The target is a tyrosine specific protein phosphatases domain-containing protein from unclassified Caudoviricetes, possibly a single domain of it.

Target sequence: MSIVSVKVTRKRKGVIYVPRGVGCAVNPGTNLISIEYNRADNYGIDDGVNVFEIDGFDNPINSRNAELVEWVKACNGENIVVHCEMGMKRSKQVALWIIEHFGYHMMDTIEFQRPGDGNWVRYNRYRSGE

Starting antibody Fv, with heavy (HC) and light (LC) chains each numbered sequentially: VH: EVQLVESGGGLVQPGGSLRLSCAASGYTLSFFPMHWVRQAPGKGLEWVGYNYLSRGKTNYNEKFKGRFTISSDKSKNTAYLQMNSLRAEDTAVYYCSRNGPGRSLDYWGQGTLVTVSS VL: DIQMTQSPSSLSASVGDRVTITCRASQAISSYLAWYQQKPGKAPKLLIYSADDLQTGVPSRFSGSGSGTDFTLTISSLQPEDFATYYCQEGYSTPLTFGQGTKVEIK

Modelled complex:
């Protein structure tokens, strides 16, 4: 679905967890936490995306906590997108942890430009015709 | 709190080499692409390339055809621009800058001047 | 490679004036357009990213608009500290390219 929407991206300490396909399509400069069994390069994520990779075989919070904390701090209050390779349970877990420990808030939507045609697309977590 | 400081500029003869450094503080350099941009005296801005250390990616403006090499040292939180076979036209202020949204360049160093002259 | 053409090359305006600078891309670049301010002897400073998003710490009198090939930077009420050269830059593809600059002089 193609939506012409307001392209407003502000530094608001927002975090959102999204389906794999949405996470793979985020635009350059987006801060993405990618929980996957393979490297982010294998999913076609743009080279300009700031990616923190979590091994899908690891517990995302316990095994990389210190490095993840450093990465989140380096985002400097910019919005963060989280996706995982399968489902959204782990990405939700990580998003909630960021909210709890860094004072972020959960976003309902994210906007990105679709590769190929450049049309703006809006993903909504509640995905229901509005 | 993000700061970028370039160093290593100076006077060099044509055909010479020079290595510029960009020391980053206030964040971990490897997490974001680091760009190099130059500006000849009285001229506009020209993109040189970037290195994205954590993803193992480096990308160059084709204009420099292997004369320039961009790298980073994670342990020193520092990016480098190695310039070889320098020409008079390479005279410029060289900036490092951090990758931001939409490949904007959101933080810049103050630049270091490279002068290529006989 | 994408060419970015700014207009005008220079302008003179009075404090309080509304100033408009345009930037045209040689091909569609979606909204991957940034604006920078540069004062003599200083590094560029990011003002606007993604065509219309204001960078943190930049005064609200600066705004951006556009998508595709045609983009505009607007200063709603020019201040003495806005005397500078302004650049647009596309982030759509490598090599990243900049416009040639617009020098804003205060009358």

All structures and binding effects described here are computed, and only experiments could confirm them.

Design 1 carries HC Phe31Leu + HC Arg55Phe. In the parent, here the starting Fv, Phe31 of CDR-H1 rests on target Glu70 and Trp71. Arg55 of CDR-H2 forms a salt bridge with target Asp41, hydrogen-bonds to the backbone of Ile45 and Asp46, and lies against Val51. Of parent and variant, the better predicted binder is the parent. The variant cannot be placed reliably on the target. Phenylalanine lacks arginine's charge and hydrogen-bond donors, and leucine offers less surface than a ring, so either mutation could be responsible.

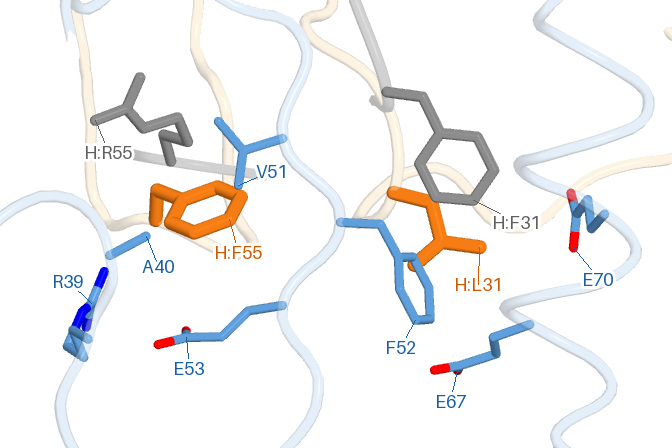
HC Arg55Phe and HC Phe31Leu near target Val51, Phe52, Glu67 and Glu70, with old side chains gray, new ones orange and target residues blue. Only one of the repeated predictions is pictured each time, with dashes for its possible hydrogen bonds; a bond that most other predictions lack is treated as absent in the text.

Design 2 introduces HC Phe32Tyr + LC Ser31Asn + LC Tyr32Arg + LC Thr56Val. HC Phe32 contacts target Asn50 and Ala74, while LC Tyr32 hydrogen-bonds to target Asn27 and leans on Pro28. LC Ser31 and Thr56 only graze target Trp120 and Lys11, respectively. In this variant, the modelled interaction is weakened. No dependable pose emerges. The aromatic positions had the most contact to lose, which makes them the likelier cause.

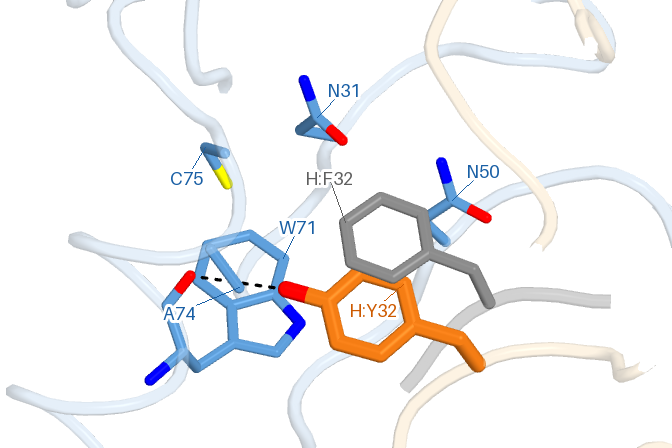
HC Phe32Tyr with target Asn50, Trp71, Ala74 and Cys75.

Design 3 combines HC Phe32Ile + LC Tyr32His, replacing the rings that meet target Asn50 and Ala74 and target Asn27 and Pro28, respectively. Once these are in the sequence, affinity is expected to be lower. The binding mode is again uncertain. Isoleucine has no flat face and histidine is shorter than tyrosine, so neither may reproduce the original fit.

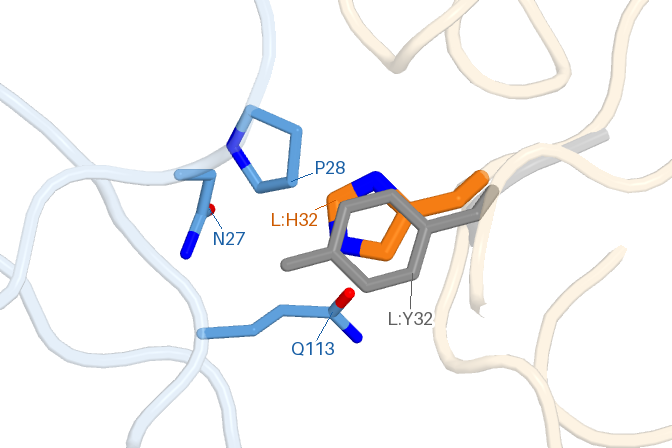
LC Tyr32His, overlaid on the parent's pose, with target Asn27, Pro28 and Gln113.

Design 4 carries HC Tyr52Asp + HC Asn99Val + HC Arg103Asn + LC Ser31Phe. HC Tyr52 hydrogen-bonds to the backbone of target Val49 and Val51, and HC Asn99 to that of Gly48. HC Arg103 lies on target Pro28 and pairs with Asp46, while LC Ser31 brushes Trp120. The variant's computed interaction loses strength against the parent. With no reliable pose, the cause is unresolved, although valine's side chain cannot supply the hydrogen bond of HC Asn99.

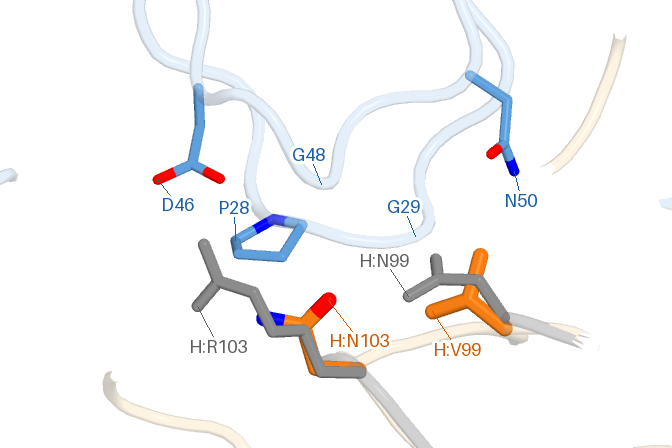
HC Arg103Asn and HC Asn99Val, overlaid on the parent's pose, with target Pro28, Asp46, Gly48 and Asn50.

Design 5 introduces HC Arg55Tyr + HC Gly100Ala. Arg55 engages target Asp41 and the Ile45–Asp46 backbone, whereas Gly100 in CDR-H3 has only marginal contact with target Gly29. The pair appears unfavorable to predicted binding. The model finds no well-defined complex. Tyrosine restores a donor but no positive charge, and the alanine methyl may strain the loop.

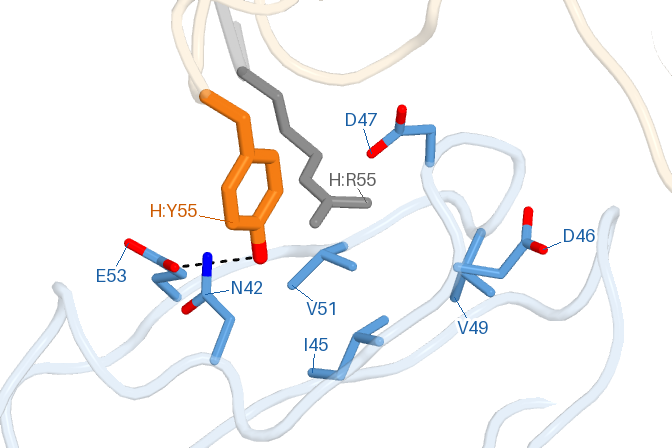
HC Arg55Tyr with target Ile45, Asp46, Asp47, Val49 and Val51.

Design 6 carries HC Thr28Arg alone, at a CDR-H1 position that hydrogen-bonds to Glu70 on a target helix. Between parent and variant, the prediction favors the variant. Arg28 forms a salt bridge with Glu70, while HC Phe31 gains contact with target Glu67 and HC Phe32 with Cys75. A long cationic side chain probably suits this acidic helix and helps seat the loop. This design becomes the parent.

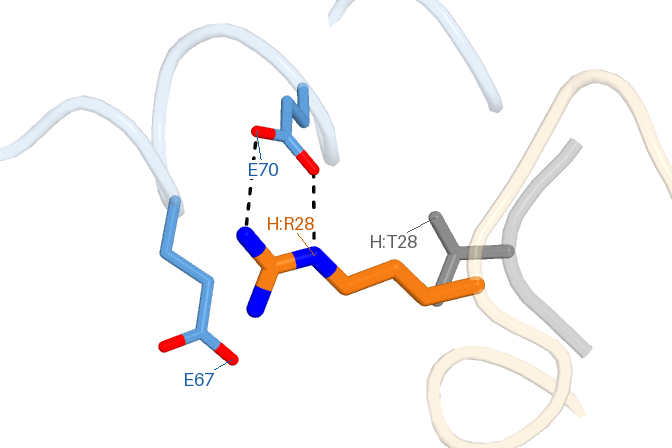
HC Thr28Arg with target Glu67 and Glu70.

Design 7 combines HC Gly102Ser + LC Ser31Phe. HC Gly102 shares a backbone hydrogen bond with target Pro28, and LC Ser31 has no persistent contact. In this variant, the predicted interaction is greatly weakened. No trustworthy pose remains. A side chain may disturb the close backbone approach of CDR-H3, but the bulky phenylalanine, also present in design 4, could equally be at fault.

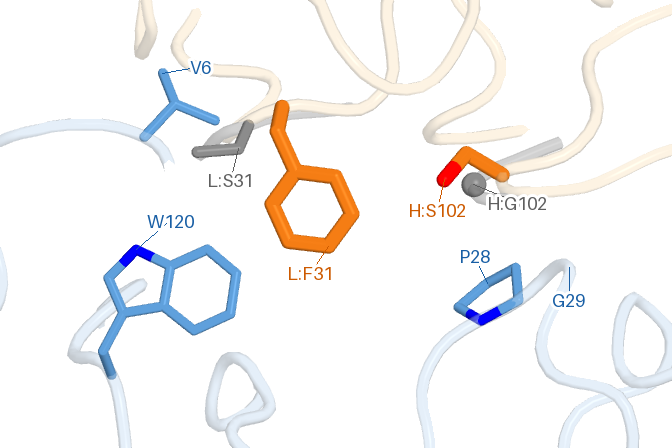
LC Ser31Phe and HC Gly102Ser with target Val6, Pro28, Gly29 and Trp120.

Design 8 introduces LC Ser30Tyr + LC Tyr92Leu. Ser30 in CDR-L1 hydrogen-bonds to target Gln113, which Tyr92 in CDR-L3 only skims. With these in the sequence, computed affinity is higher. Tyr30 spreads over target Gln113, Pro115 and Gly118 and hydrogen-bonds to the Pro115 backbone, while Leu92 also settles against Pro115. Better burial of this proline is a plausible reason, with the credit undivided. Both mutations are carried forward.

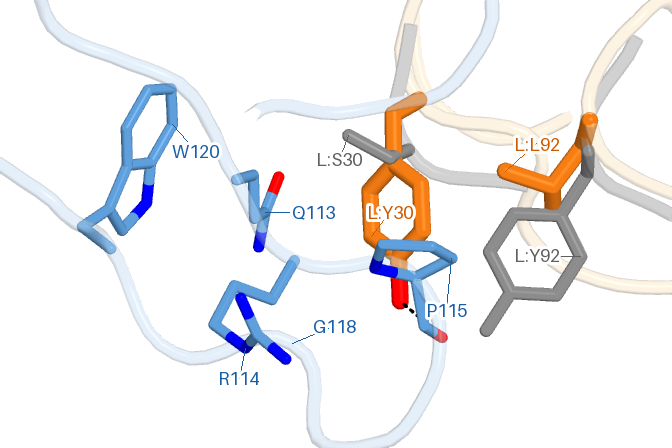
LC Ser30Tyr and LC Tyr92Leu with target Gln113, Pro115 and Gly118.

Design 9 carries HC Arg55His alone. The parent's arginine pairs with target Asp41, contacts Val51 and donates hydrogen bonds to the backbone of Ile45, Asp46 and Val49. The modelled interaction loses much strength against the parent. Histidine keeps the Val51 contact and hydrogen-bonds to target Glu53, but gives up the salt bridge and backbone bonds. HC Ser54 also loses its hydrogen bond to target Arg39, and HC Lys57 its salt bridge to Asp41. Arginine's reach and donors seem to anchor CDR-H2, consistent with designs 1 and 5.

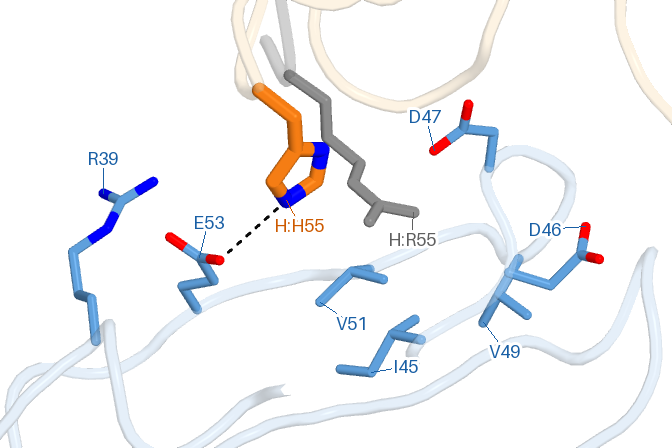
HC Arg55His with target Ile45, Asp46, Val49, Val51 and Glu53.

Design 10 combines HC Tyr50Phe + HC Tyr52Asp in CDR-H2. Tyr50 makes slight contact with target Asp47, and Tyr52 bonds to the backbone of target Val49 and Val51. In the parent, this pair appears favorable to predicted binding. Phe50 now packs against Asp47, but Asp52 only grazes Asp47 and Val49, and HC Lys57 loses its salt bridge to target Asp41. The contacts do not readily explain the gain, though they suggest that the Tyr52 hydrogen bonds are dispensable. This design becomes the parent.

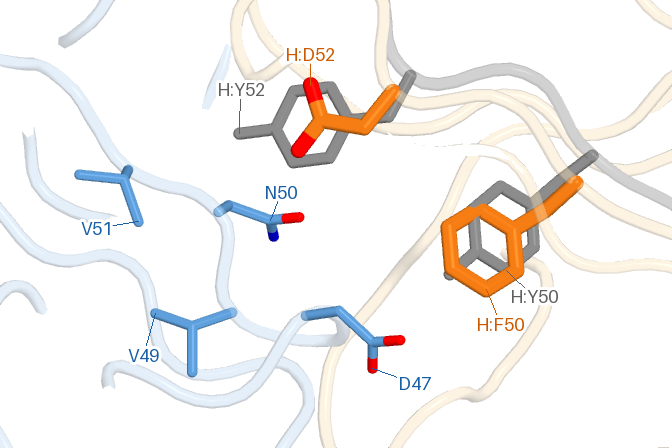
HC Tyr52Asp and HC Tyr50Phe with target Asp47, Val49 and Val51.

Design 11 introduces HC Phe32Leu + LC Tyr49Gln. HC Phe32 sits against target Asn50, Ala74 and Cys75, and the framework residue LC Tyr49 hydrogen-bonds to target Glu78. Of the two sequences, the parent is by far the better predicted binder. The variant has no reliable pose. Tyrosine, isoleucine and leucine at HC 32 have each accompanied this result, suggesting a site shaped for phenylalanine, although none is tested alone.

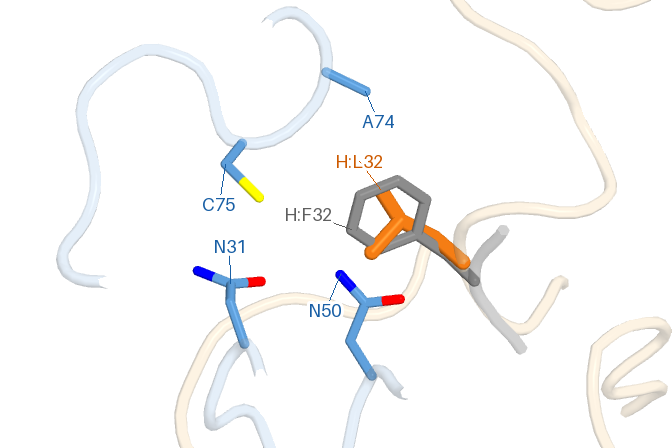
HC Phe32Leu with target Asn50, Ala74 and Cys75.

Design 12 carries HC Gly100Phe + HC Gly102Ala. These glycines respectively brush target Gly29 and bond to the Pro28 backbone. In this variant, the computed interaction is markedly weakened. Ala102 keeps the backbone bond and Phe100 reaches target Glu78, but HC Pro101 loses Glu78 and HC Tyr107 its hydrogen bond to Asn76. Links gained from HC Lys57 to target Asp41 and LC Tyr49 to Arg10 do not compensate. Added bulk probably displaces CDR-H3.

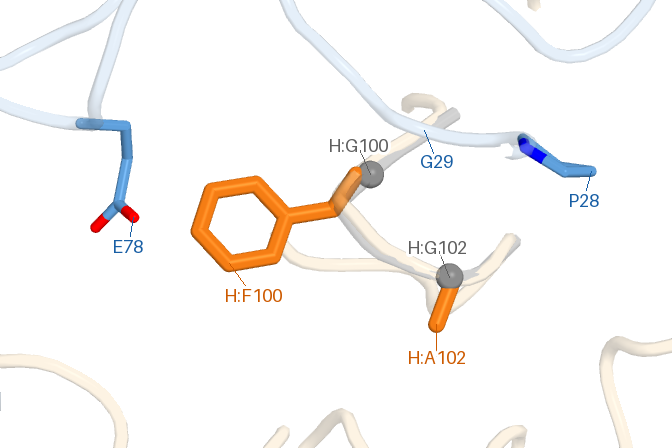
HC Gly102Ala and HC Gly100Phe with target Pro28, Gly29 and Glu78.

Design 13 combines HC Tyr107Phe + LC Leu92Phe. HC Tyr107 hydrogen-bonds to target Asn76, and LC Leu92 contacts target Pro115. Once both are present, affinity is expected to be much lower. Without the hydroxyl, Phe107 scarcely meets Asn76, and HC Pro101 loses target Glu78. Phe92 still touches Pro115, but LC Tyr30 loses that residue and its hydrogen bond to the Gly118 backbone. The missing hydroxyl and crowding at the proline may both contribute.

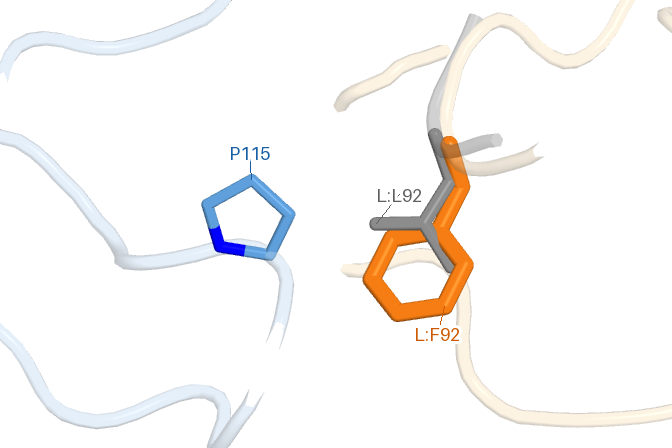
LC Leu92Phe with target Pro115.

Design 14 introduces HC Asp52Ser + HC Pro101Ile + HC Arg103Ile + LC Tyr49Lys. HC Asp52 grazes target Asp47 and Val49, while HC Arg103 lies on Pro28 and forms salt bridges with Asp46 and Asp47. HC Pro101 packs against target Glu78, to which LC Tyr49 hydrogen-bonds. The predicted interaction gains strength over the parent. The isoleucines keep the Glu78 and Pro28 contacts, and Lys49 pairs with Glu78 despite lying near the like charge of target Arg12. Ser52 stays peripheral.

The backbone bond of HC Gly102 moves from target Pro28 to Gly29, and new hydrogen bonds join HC Asn59 to Asp47 and LC Asp52 to Lys11. HC Arg55 and LC Tyr30 lose their bonds to the target backbone at Asp46 and Gly118, respectively. The new salt bridge and the removal of a negative charge near Asp47 may outweigh the losses, but no mutation is isolated. All four are carried forward.

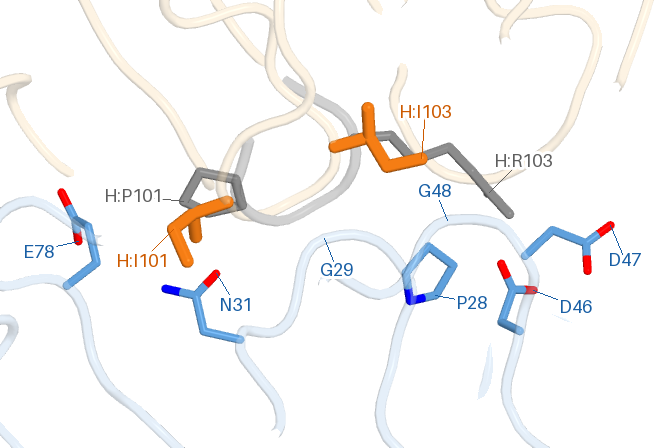
HC Arg103Ile and HC Pro101Ile with target Pro28, Gly29, Asp46, Asp47 and Glu78.

Design 15 carries LC Leu54Tyr, at a CDR-L2 position with a backbone hydrogen bond to target Arg12. The mutation seems largely inconsequential for predicted binding. That bond persists, although the one between LC Asp52 and target Lys11 is lost. A contact made through the backbone probably depends little on the side chain. The parent is retained.

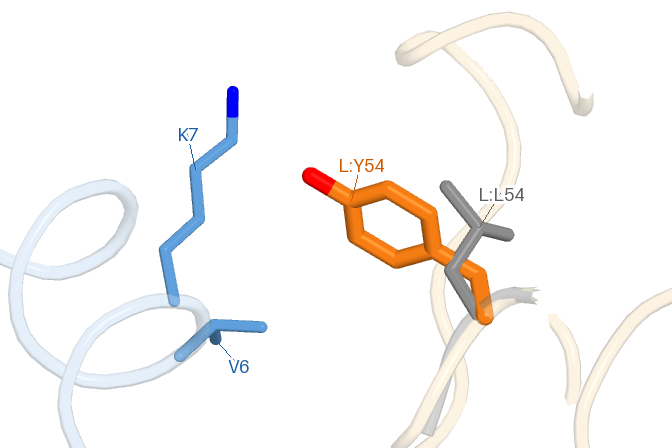
LC Leu54Tyr with target Val6 and Lys7.

Design 16 combines HC Phe31Ile + LC Tyr32Phe. HC Phe31 contacts target Phe52, Glu67, Glu70 and Trp71. LC Tyr32 packs on target Asn27 and Pro115 and hydrogen-bonds to Asn27 and the Gln113 backbone. Of parent and variant, the parent is predicted to bind much better. LC Phe32 keeps the packing without the hydrogen bonds, and HC Ile31 exchanges the glutamates for target Val51. HC Phe32 shifts from target Cys75 to Trp71, and the links from HC Arg28 to Glu70 and HC Asn59 to Asp47 disappear. Both the lost hydroxyl and a reseated CDR-H1 are plausible causes.

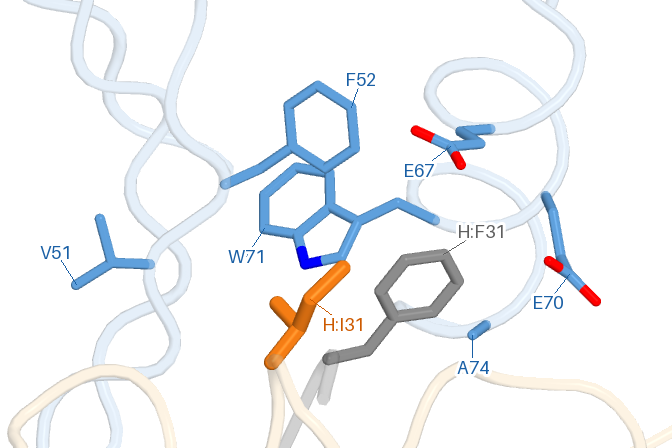
HC Phe31Ile with target Val51, Phe52, Glu67, Glu70 and Trp71.

Design 17 introduces HC Gly102Lys + HC Tyr107Leu, at residues that hydrogen-bond to the target Gly29 backbone and to Asn76, respectively. In this variant, the modelled interaction is greatly weakened. Lys102 only skims Pro28 and Gly29, Leu107 has no lasting contact, and HC Arg98 loses its bond to the target Ala74 backbone. HC Phe31 and Pro33 gain contacts with target Ala74 and Gly48, but CDR-H3 has probably lost too much polar anchoring.

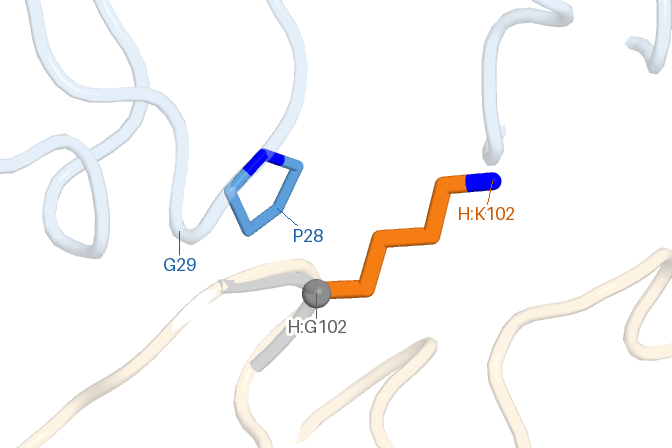
HC Gly102Lys with target Pro28 and Gly29.

The best overall is design 14, predicted to bind far better than the starting Fv, with a confidently modelled interface. It differs from the start by HC Thr28Arg + Tyr50Phe + Tyr52Ser + Pro101Ile + Arg103Ile and LC Ser30Tyr + Tyr49Lys + Tyr92Leu.

Its sequence: VH: EVQLVESGGGLVQPGGSLRLSCAASGYRLSFFPMHWVRQAPGKGLEWVGFNSLSRGKTNYNEKFKGRFTISSDKSKNTAYLQMNSLRAEDTAVYYCSRNGIGISLDYWGQGTLVTVSS VL: DIQMTQSPSSLSASVGDRVTITCRASQAIYSYLAWYQQKPGKAPKLLIKSADDLQTGVPSRFSGSGSGTDFTLTISSLQPEDFATYYCQEGLSTPLTFGQGTKVEIK

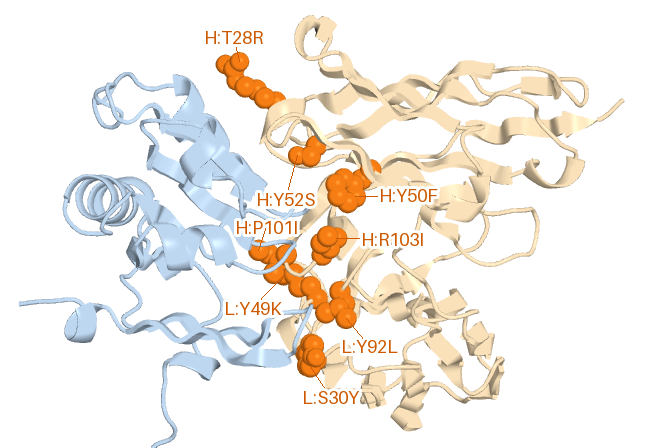
The final complex, with the target pale blue, the binder pale orange and side chains that differ from the start as orange spheres.

The predictions favor arginine at HC 28, opposite target Glu70, and at HC 55, where it reaches the backbone around target Ile45. These preferences rest on single mutations, while the others are inferred mostly from combinations. Phenylalanines at HC 31 and 32 suit the target helix from Glu67 to Cys75. Tyrosines at HC 107 and LC 32 supply hydroxyls for target Asn76 and Asn27, and LC Tyr30 and Leu92 cover the surface around Gln113 and Pro115. HC Ile101 and LC Lys49 are accommodated at target Glu78, HC Ile103 at Pro28 and HC Phe50 at Asp47, while HC 52 can be small and LC 54 accepts leucine or tyrosine.

The predictions disfavor rings in place of HC Arg55, aliphatic replacements for the CDR-H1 phenylalanines, and removal of the hydroxyls at HC 107 and LC 32. They also argue against phenylalanine at LC 31 or 92, and against any side chain on HC Gly100 or Gly102, where CDR-H3 runs close to the target loop at Pro28 and Gly29.